Editing an antibody Fv against a RidA family protein

The target is a RidA family protein from Actinomycetes, possibly one domain of it: MSRRRIYEIPGVNHGAAPIPMAARVGNLFQSSGISGRNPENNELPEDGVAQVDFAFANARTLLDVAGVGLDEVVFLEVVLEDNSLRDDINRHWLDWYPDAQDRPARHTTVRELPGHLKMQLRIEAWTESTK

The starting design is an antibody Fv: VH: QVQLQQSDAELVKPGASVKISCKASGYDFTDYAMHWVKQKPEQGLEWIGYIFPYIGLTKYNEKFKGKATLTADKSSSTAYMQLNSLTSEDSAVYFCKMGRFRYWGQGTTLTVSS VL: DIVMTQSQKFMSTSLGNRVSVTCKASQNIGRELAWFQQKPGQSPKTLIYSASSRFSGVPDRFTGSGSGTDFTLTINNVQSEDLAEYFCQQYRRDQPTFGGGTKLEIK

Predicted structure:
């Protein structure tokens, strides 16, 4: 077995780009960019709020596949094309981390994204998973 | 005040289908996934699946794939669960639940009897 | 699947006593655990989330503790209205699972 493990999820990928959804070495887990693509058809909705909802659903699936708990996440990176989506990010964030004394770090950047992406997520975790 | 109001008890024949509703009020219906849970007498609680109401995305317990179909109507703030090909093993109380742990509906009793 | 075990199916106590309901996970779930109360003939109600955080409206005599695999719901100064079944639920995974329940009787 390779020292590095990689993870994929059903229905969502990076198209032609040759990168996995996530990689892990030892306890260190990092995802690639997690988009708001619909996992049932790999299509990107035009609606930014829908992209946020799909992106968090895709992130949850990825963590589940990797056996990584929400409490093992140390950092969430958020890239937004438009800062107006920050409220929708916060809704999911507070759902994931309802206890203010038990939240990972988070950093949000507003910048241009390729194609029709309105946002994307990246996750770093320190995990005890055996998957 | 959050309230989940479920449809009335059902008595149905084996082989039929039933559609149970869960009407949400007191919060923005699209903010949380709606979960569905089965409870048989003396057997505890069993998760069926959830739906994200805004995007319509569903996830199911593998045991219930083909048995249960989850839908949501954003305009009426109502989630639905359809159960197909009913047998006596489907006789139970069914609950909707807001999010992973927040609020529960009052339950809908389904009795499948020949 | 993560199996949640509540080893005591039944417990009896007296008014004013302290009682502890236990829940064990088959693997580490961190603190991603909720406790529910189901009174006879009623739907479940949320008591505790994140292992130890009380849900809205829950009296402070209900406390939760533990992390990893071993969790406890403690009811201090037991009242007559605490006659109920108590369930734990893990939500470490996208698919939650429930403990088998503990029925509390009050003498």
């Amino acid at each position: 077995m390779s020292r590095r493990r990689i993870y994929e999820i059903p229905g969502v990928n990076h198209g032609a780009a040759p990168i996995p959804m996530a990689a892990r070495v030892g306890n260190l887990f990092q995802s690639s960019g997690i988009s708001g693509r619909n996992p049932e058809n790999n299509e990107l909705p035009e609606d930014g709020v829908a992209q946020v909802d799909f992106a968090f659903a895709n992130a949850r699936t990825l963590l589940d596949v990797a056996g990584v708990g929400l409490d093992e996440v140390v950092f969430l990176e958020v890239v937004l094309e438009d800062n107006s989506l920050r409220d929708d990010i916060n809704r999911h964030w507070l759902d994931w981390y309802p206890d203010a004394q038990d939240r990972p770090a988070r950093h949000t950047t507003v910048r241009e994204l390729p194609g029709h992406l309105k946002m994307q997520l990246r996750i770093e975790a320190w995990t005890e998973s055996t998957k | 005040q959050v309230q989940l109001q479920q449809s009335d008890a059902e008595l149905v024949k084996p082989g039929a289908s039933v559609k149970i509703s869960c009407k949400a009020s007191g919060y923005d219906f699209t903010d949380y996934a709606m979960h569905w849970v089965k409870q048989k007498p003396e057997q505890g609680l069993e998760w069926i699946g959830y739906i994200f109401p805004y995007i319509g995305l569903t996830k199911y317990n593998e045991k219930f794939k083909g048995k249960a179909t989850l839908t949501a109507d954003k305009s009426s703030s109502t989630a639905y669960m359809q159960l197909n090909s009913l047998t006596s093993e489907d006789s139970a109380v069914y609950f909707c639940k807001m999010g992973r742990f927040r609020y529960w509906g009052q339950g809908t009793t389904l009795t499948v009897s020949s | 699947d993560i199996v949640m075990t509540q080893s005591q199916k039944f417990m009896s106590t007296s008014l004013g006593n302290r009682v502890s309901v236990t829940c064990k996970a088959s693997q580490n779930i961190g603190r991603e655990l909720a406790w529910f109360q189901q009174k006879p003939g009623q739907s479940p109600k949320t008591l505790i989330y994140s292992a130890s955080s009380r849900f809205s409206g829950v009296p402070d005599r209900f406390t939760g503790s533990g992390s990893g695999t071993d969790f406890t719901l403690t009811i201090n100064n037991v009242q007559s209205e605490d006659l109920a079944e108590y369930f734990c639920q893990q939500y470490r995974r996208d698919q939650p699972t429930f403990g088998g329940g503990t029925k509390l009787e009050i003498k």

HC marks heavy-chain residues and LC light-chain residues, numbered sequentially along each chain. All structures and outcomes here are computed predictions, not measurements, and real binding may differ.

The Fv sits on a largely helical surface. In CDR-H2, HC Tyr54, Ile55 and Leu57 cover a patch that includes target Val49, Ala50 and Phe54. CDR-H1 and CDR-H3 reach target Arg91 and Asp95, while CDR-L3 lies along target Arg60, Asp64, Asp71 and Glu72. This design is the first running best.

1. Problem: What does tyrosine in place of LC Arg92, in CDR-L3, do?
Solution: Predicted affinity is far lower. The arginine forms salt bridges with target Asp71 and Glu72, which a neutral ring cannot do. The candidate has no reliable pose, so its own contacts are unknown.

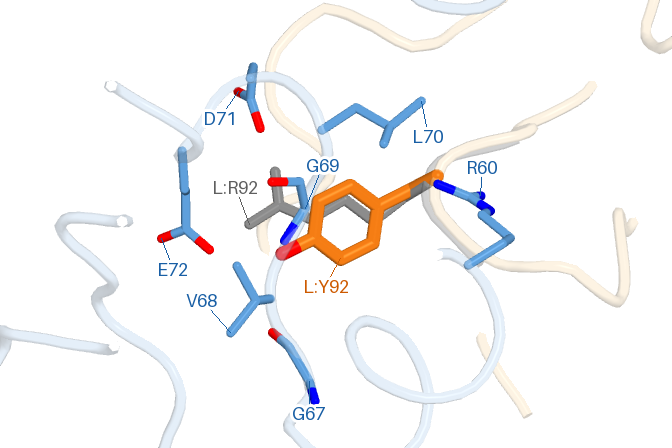
Tyrosine in place of LC Arg92, overlaid on the earlier pose near target Arg60, Asp71 and Glu72, with the old side chain gray, the new one orange and target residues blue. Only one of the repeated predictions is pictured each time, with dashes for its possible hydrogen bonds; only those that persist from model to model count as bonds in the text.

2. Problem: How does phenylalanine in place of HC Tyr32, in CDR-H1, fare?
Solution: It ranks better and becomes the running best. Both rings rest against target Asp95, so the hydroxyl seems dispensable. HC Arg100 gains a hydrogen bond to the backbone of target Trp96, and HC Phe101 now meets target Pro98, suggesting that CDR-H3 settles more closely.

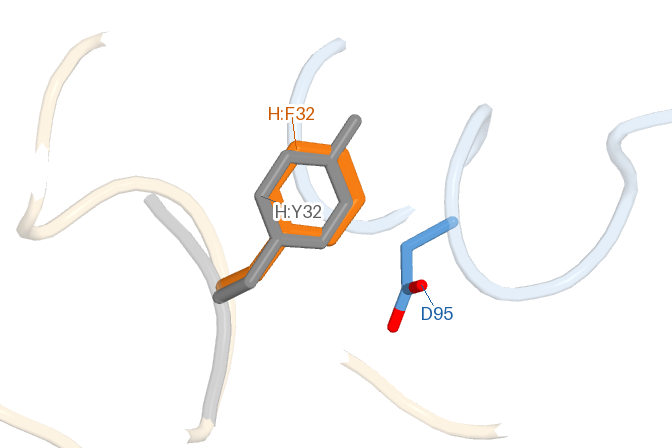
Phenylalanine in place of HC Tyr32, with target Asp95.

3. Problem: What follows from lysine in place of LC Gly30, in CDR-L1?
Solution: The candidate ranks worse. Glycine only grazes target Asp71, whereas lysine presses against it and forms a salt bridge, and LC Arg92 also packs on that aspartate. The new contacts do not explain the loss; the loop may need glycine's small size or flexibility.

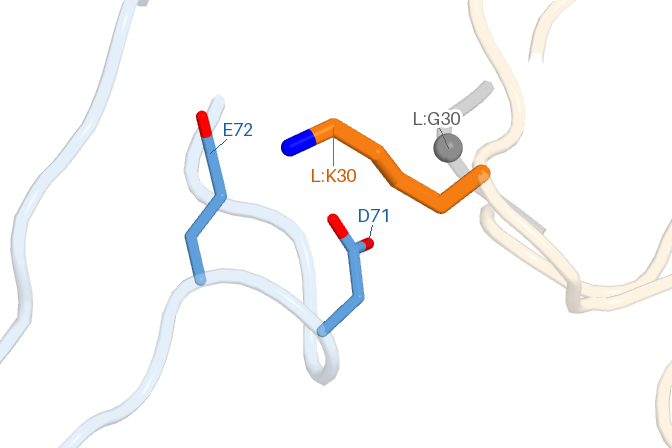
Lysine in place of LC Gly30, with target Asp71 and Glu72.

4. Problem: With HC Phe32 present, what does tyrosine in place of LC Arg92 do?
Solution: It brings a large predicted loss. Tyrosine keeps the backbone hydrogen bond to target Arg60 and adds hydrogen bonds to target Glu72 and the Gly69 backbone, but both salt bridges disappear. Neutral hydrogen bonds appear to be a poor substitute for positive charge beside two carboxylates.

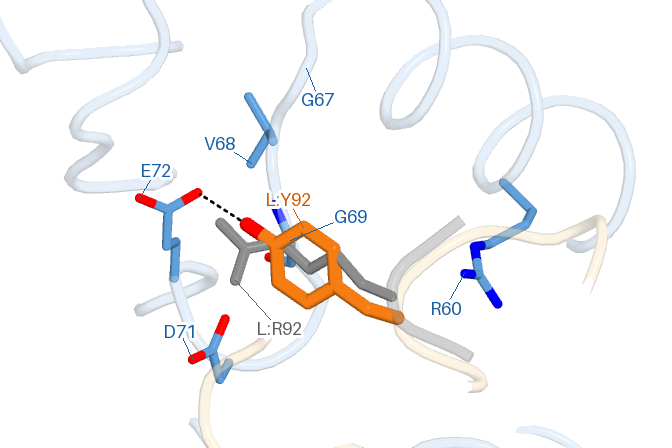
Tyrosine in place of LC Arg92, with target Arg60, Gly69, Asp71 and Glu72.

5. Problem: How does leucine in place of HC Arg100, in CDR-H3, compare?
Solution: Predicted affinity is lower. Arginine hydrogen-bonds to the backbone of target Asp95 and Trp96, while leucine just brushes Asp95. Its shorter side chain has no hydrogen-bond donor, which probably accounts for the loss.

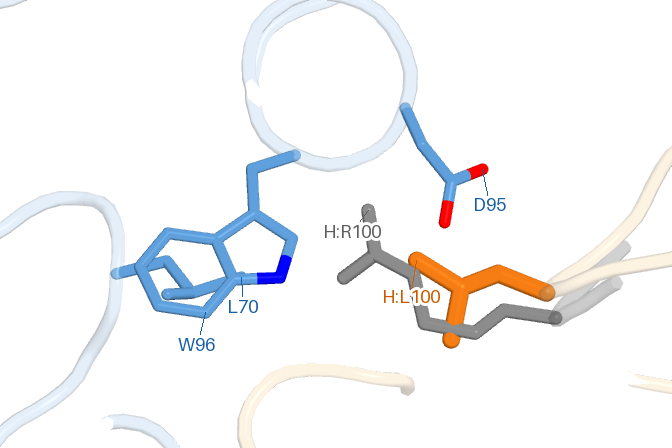
Leucine in place of HC Arg100, with target Leu70, Asp95 and Trp96.

6. Problem: What happens with histidine in place of HC Phe32?
Solution: The edit is predicted to be damaging. Phenylalanine leans on target Asp95, but histidine holds no lasting contact with the target. A more polar ring may be less suited to this spot.

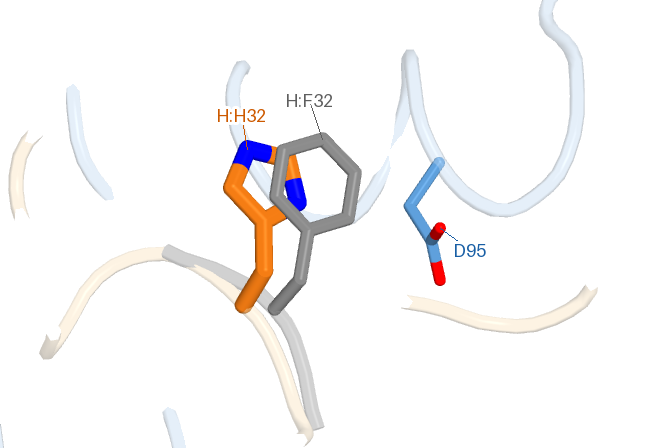
Histidine in place of HC Phe32, with target Asp95.

7. Problem: What does leucine in place of HC Phe52, in CDR-H2, change?
Solution: It is a predicted gain, and the running best now carries HC Phe32 and Leu52. Old and new side chains alike only skim target Ala57. The bond from HC Arg100 to target Trp96 and the contact of HC Phe101 with target Pro98 are lost, so the contacts leave the gain unexplained.

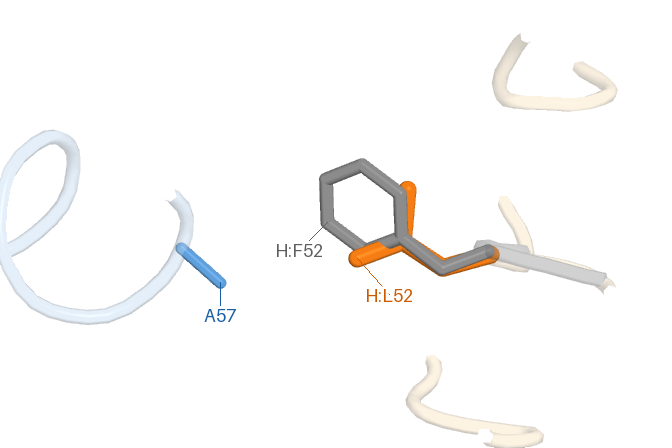
Leucine in place of HC Phe52, with target Ala57.

8. Problem: With HC Leu52 present, how does leucine in place of HC Arg100 fare?
Solution: It ranks worse. The hydrogen bond to the backbone of target Asp95 goes, and leucine finds no stable partner. HC Arg102 forms a salt bridge with Asp95, and LC Arg31 and Glu32 gain hydrogen bonds to target Asp71 and Leu70, but these apparently do not compensate.

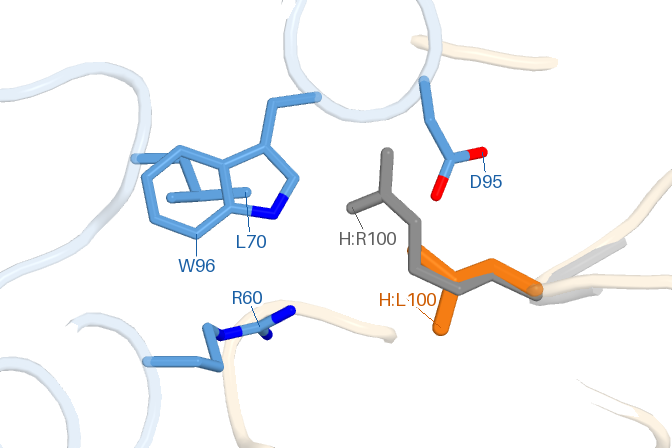
Leucine in place of HC Arg100, with target Arg60, Leu70, Asp95 and Trp96.

9. Problem: What is the effect of leucine in place of LC Gly30?
Solution: The candidate ranks far worse. Leucine packs against target Asp71, which glycine hardly reaches. Both larger residues lose here, supporting a need for glycine, and leucine may suffer more because it puts a hydrophobic group against a carboxylate without pairing its charge.

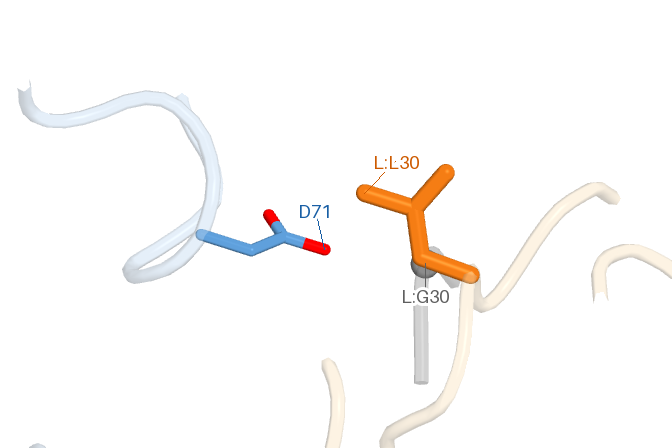
Leucine in place of LC Gly30, with target Asp71.

10. Problem: How does glutamine in place of HC Thr58, in CDR-H2, compare?
Solution: It is predicted to be tolerated, and the running best stands. Threonine has only a faint contact with target Glu40, and glutamine has no consistent one. The position seems peripheral.

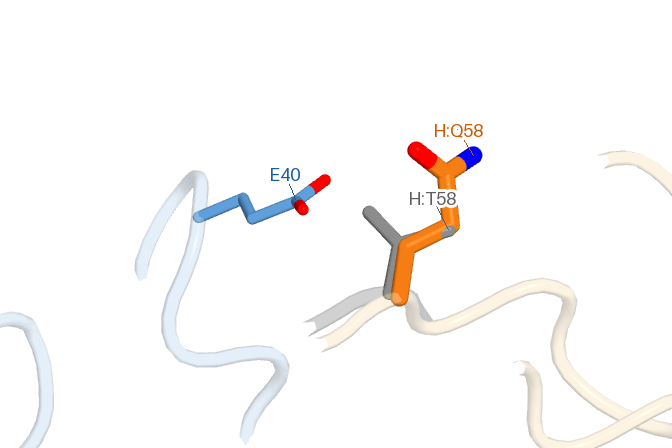
Glutamine in place of HC Thr58, with target Glu40.

11. Problem: What comes of arginine in place of HC Phe32?
Solution: Predicted affinity is far lower. In this background phenylalanine only grazes target Asp95, and arginine does the same without forming a salt bridge. The contacts say little, though a positive charge may be unwelcome near target Arg91.

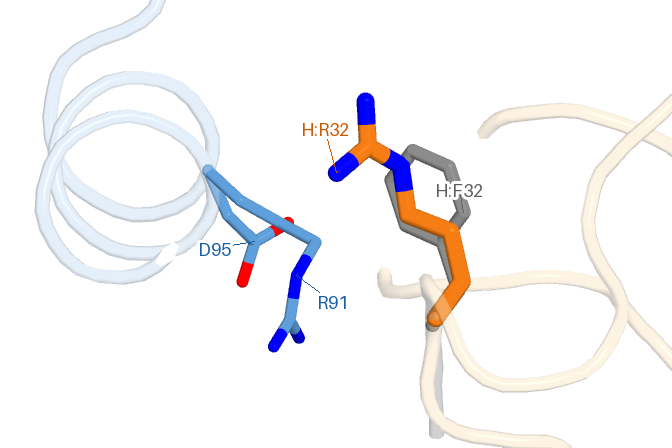
Arginine in place of HC Phe32, with target Arg91 and Asp95.

12. Problem: What does asparagine in place of HC Arg100 do?
Solution: The result is a predicted loss. Asparagine can donate hydrogen bonds, yet it loses the one to the backbone of target Asp95 and keeps no regular contact. Taken with leucine, this suggests that arginine's reach or charge is needed, beyond polarity alone.

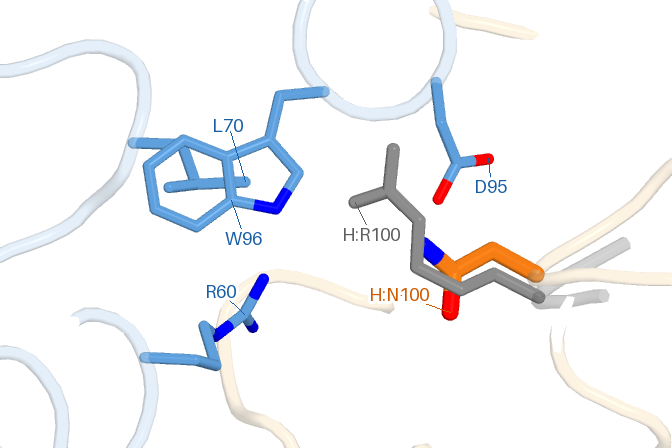
Asparagine in place of HC Arg100, with target Arg60, Leu70, Asp95 and Trp96.

13. Problem: How does glutamine in place of LC Asp94, in CDR-L3, fare?
Solution: It ranks about the same and is not kept. Aspartate lies against target Arg60, with its charge close to that of target Asp64. Glutamine removes the like-charge pairing, packs on both residues and adds hydrogen bonds to target Thr61 and Asp64, while HC Arg100 regains its bond to target Trp96. The cost of taking an amide out of water may cancel these benefits.

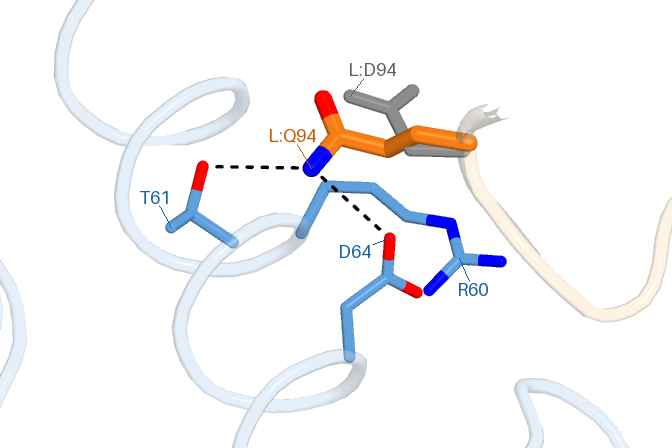
Glutamine in place of LC Asp94, with target Arg60, Thr61 and Asp64.

14. Problem: What follows from valine in place of HC Phe32?
Solution: Predicted affinity is essentially unchanged, so phenylalanine stays. The light touch on target Asp95 disappears at no evident cost. Across the residues tried here, nonpolar character seems to matter more than a ring or direct contact.

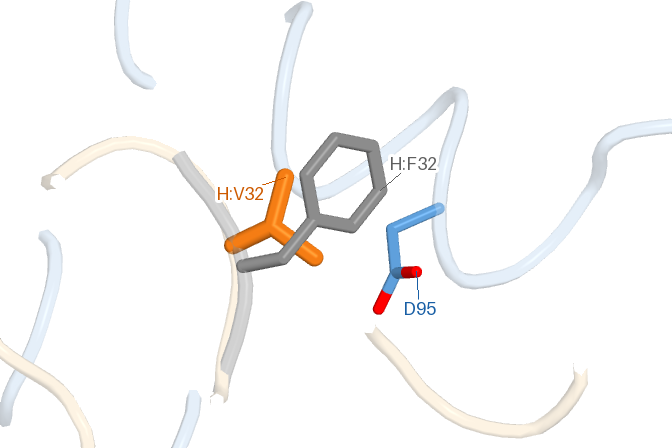
Valine in place of HC Phe32, with target Asp95.

15. Problem: What does arginine in place of LC Ser50, in CDR-L2, change?
Solution: The candidate ranks level with the running best and is not carried forward. Serine skims target Pro98, whereas arginine reaches target Asp102 and forms a salt bridge. At the edge of the interface, water may compete too well for that pair to add much.

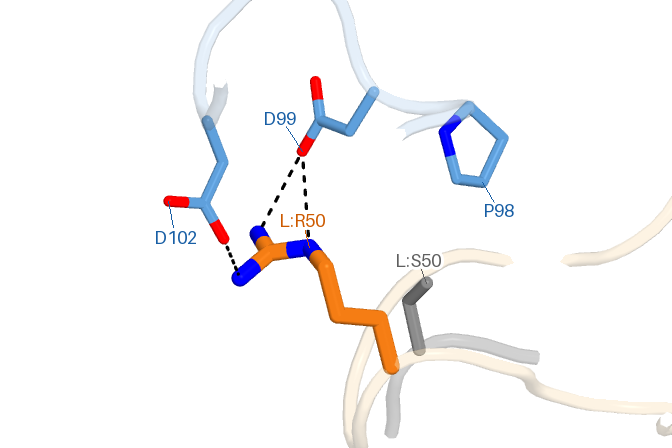
Arginine in place of LC Ser50, with target Pro98, Asp99 and Asp102.

16. Problem: What happens with glutamate in place of LC Gln95, in CDR-L3?
Solution: The edit is predicted to be neutral, leaving the running best as it is. Both residues scarcely meet target Asp64, so the added charge is probably too distant to matter. LC Glu32 gains a hydrogen bond to the backbone of target Leu70, with no clear benefit.

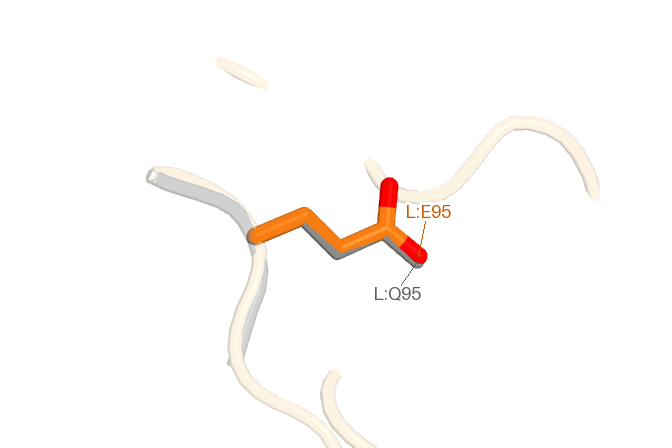
Glutamate in place of LC Gln95, with no target residue near enough to be drawn.

17. Problem: How does isoleucine in place of LC Asp94 compare?
Solution: It is predicted to be advantageous and joins the running best. Isoleucine keeps the backbone hydrogen bond to target Asp64, packs on both that residue and target Arg60, and removes the like-charge pairing. LC Glu32 also bonds to the backbone of target Leu70. Glutamine removed the charge without a gain, so nonpolar packing against the carbon portions of these side chains is the likelier cause.

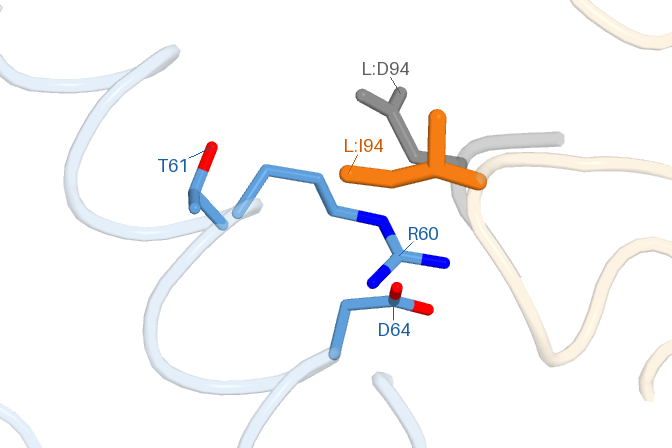
Isoleucine in place of LC Asp94, with target Arg60, Thr61 and Asp64.

The overall best design combines HC Phe32, HC Leu52 and LC Ile94. It ranks far better than the start, and its predicted interface is confident.

Final sequence: VH: QVQLQQSDAELVKPGASVKISCKASGYDFTDFAMHWVKQKPEQGLEWIGYILPYIGLTKYNEKFKGKATLTADKSSSTAYMQLNSLTSEDSAVYFCKMGRFRYWGQGTTLTVSS VL: DIVMTQSQKFMSTSLGNRVSVTCKASQNIGRELAWFQQKPGQSPKTLIYSASSRFSGVPDRFTGSGSGTDFTLTINNVQSEDLAEYFCQQYRRIQPTFGGGTKLEIK

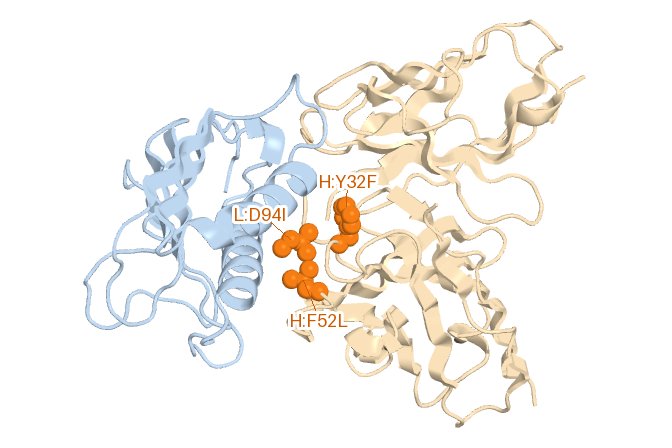
The whole final complex, with the target pale blue, the binder pale orange and the side chains that differ from the start as orange spheres.

For this target, the predictions favor two arginines: LC Arg92, paired with target Asp71 and Glu72, and HC Arg100, reaching the backbone of target Asp95 and Trp96. They favor nonpolar side chains at HC 32 and LC 94, leucine over phenylalanine at HC 52, and glycine at LC 30. HC Tyr54, Ile55 and Leu57 cover the patch around target Ala50 and Phe54, while HC Asp31 and LC Arg93 pair with target Arg91 and Asp64, though none of these binder positions was varied.

The predictions argue against replacing HC Arg100 or LC Arg92 with neutral residues, adding bulk at LC 30, or putting histidine or arginine at HC 32. The edits at HC 58, LC 50 and LC 95 make little difference, and an extra salt bridge or hydrogen bond does not by itself mean higher predicted affinity.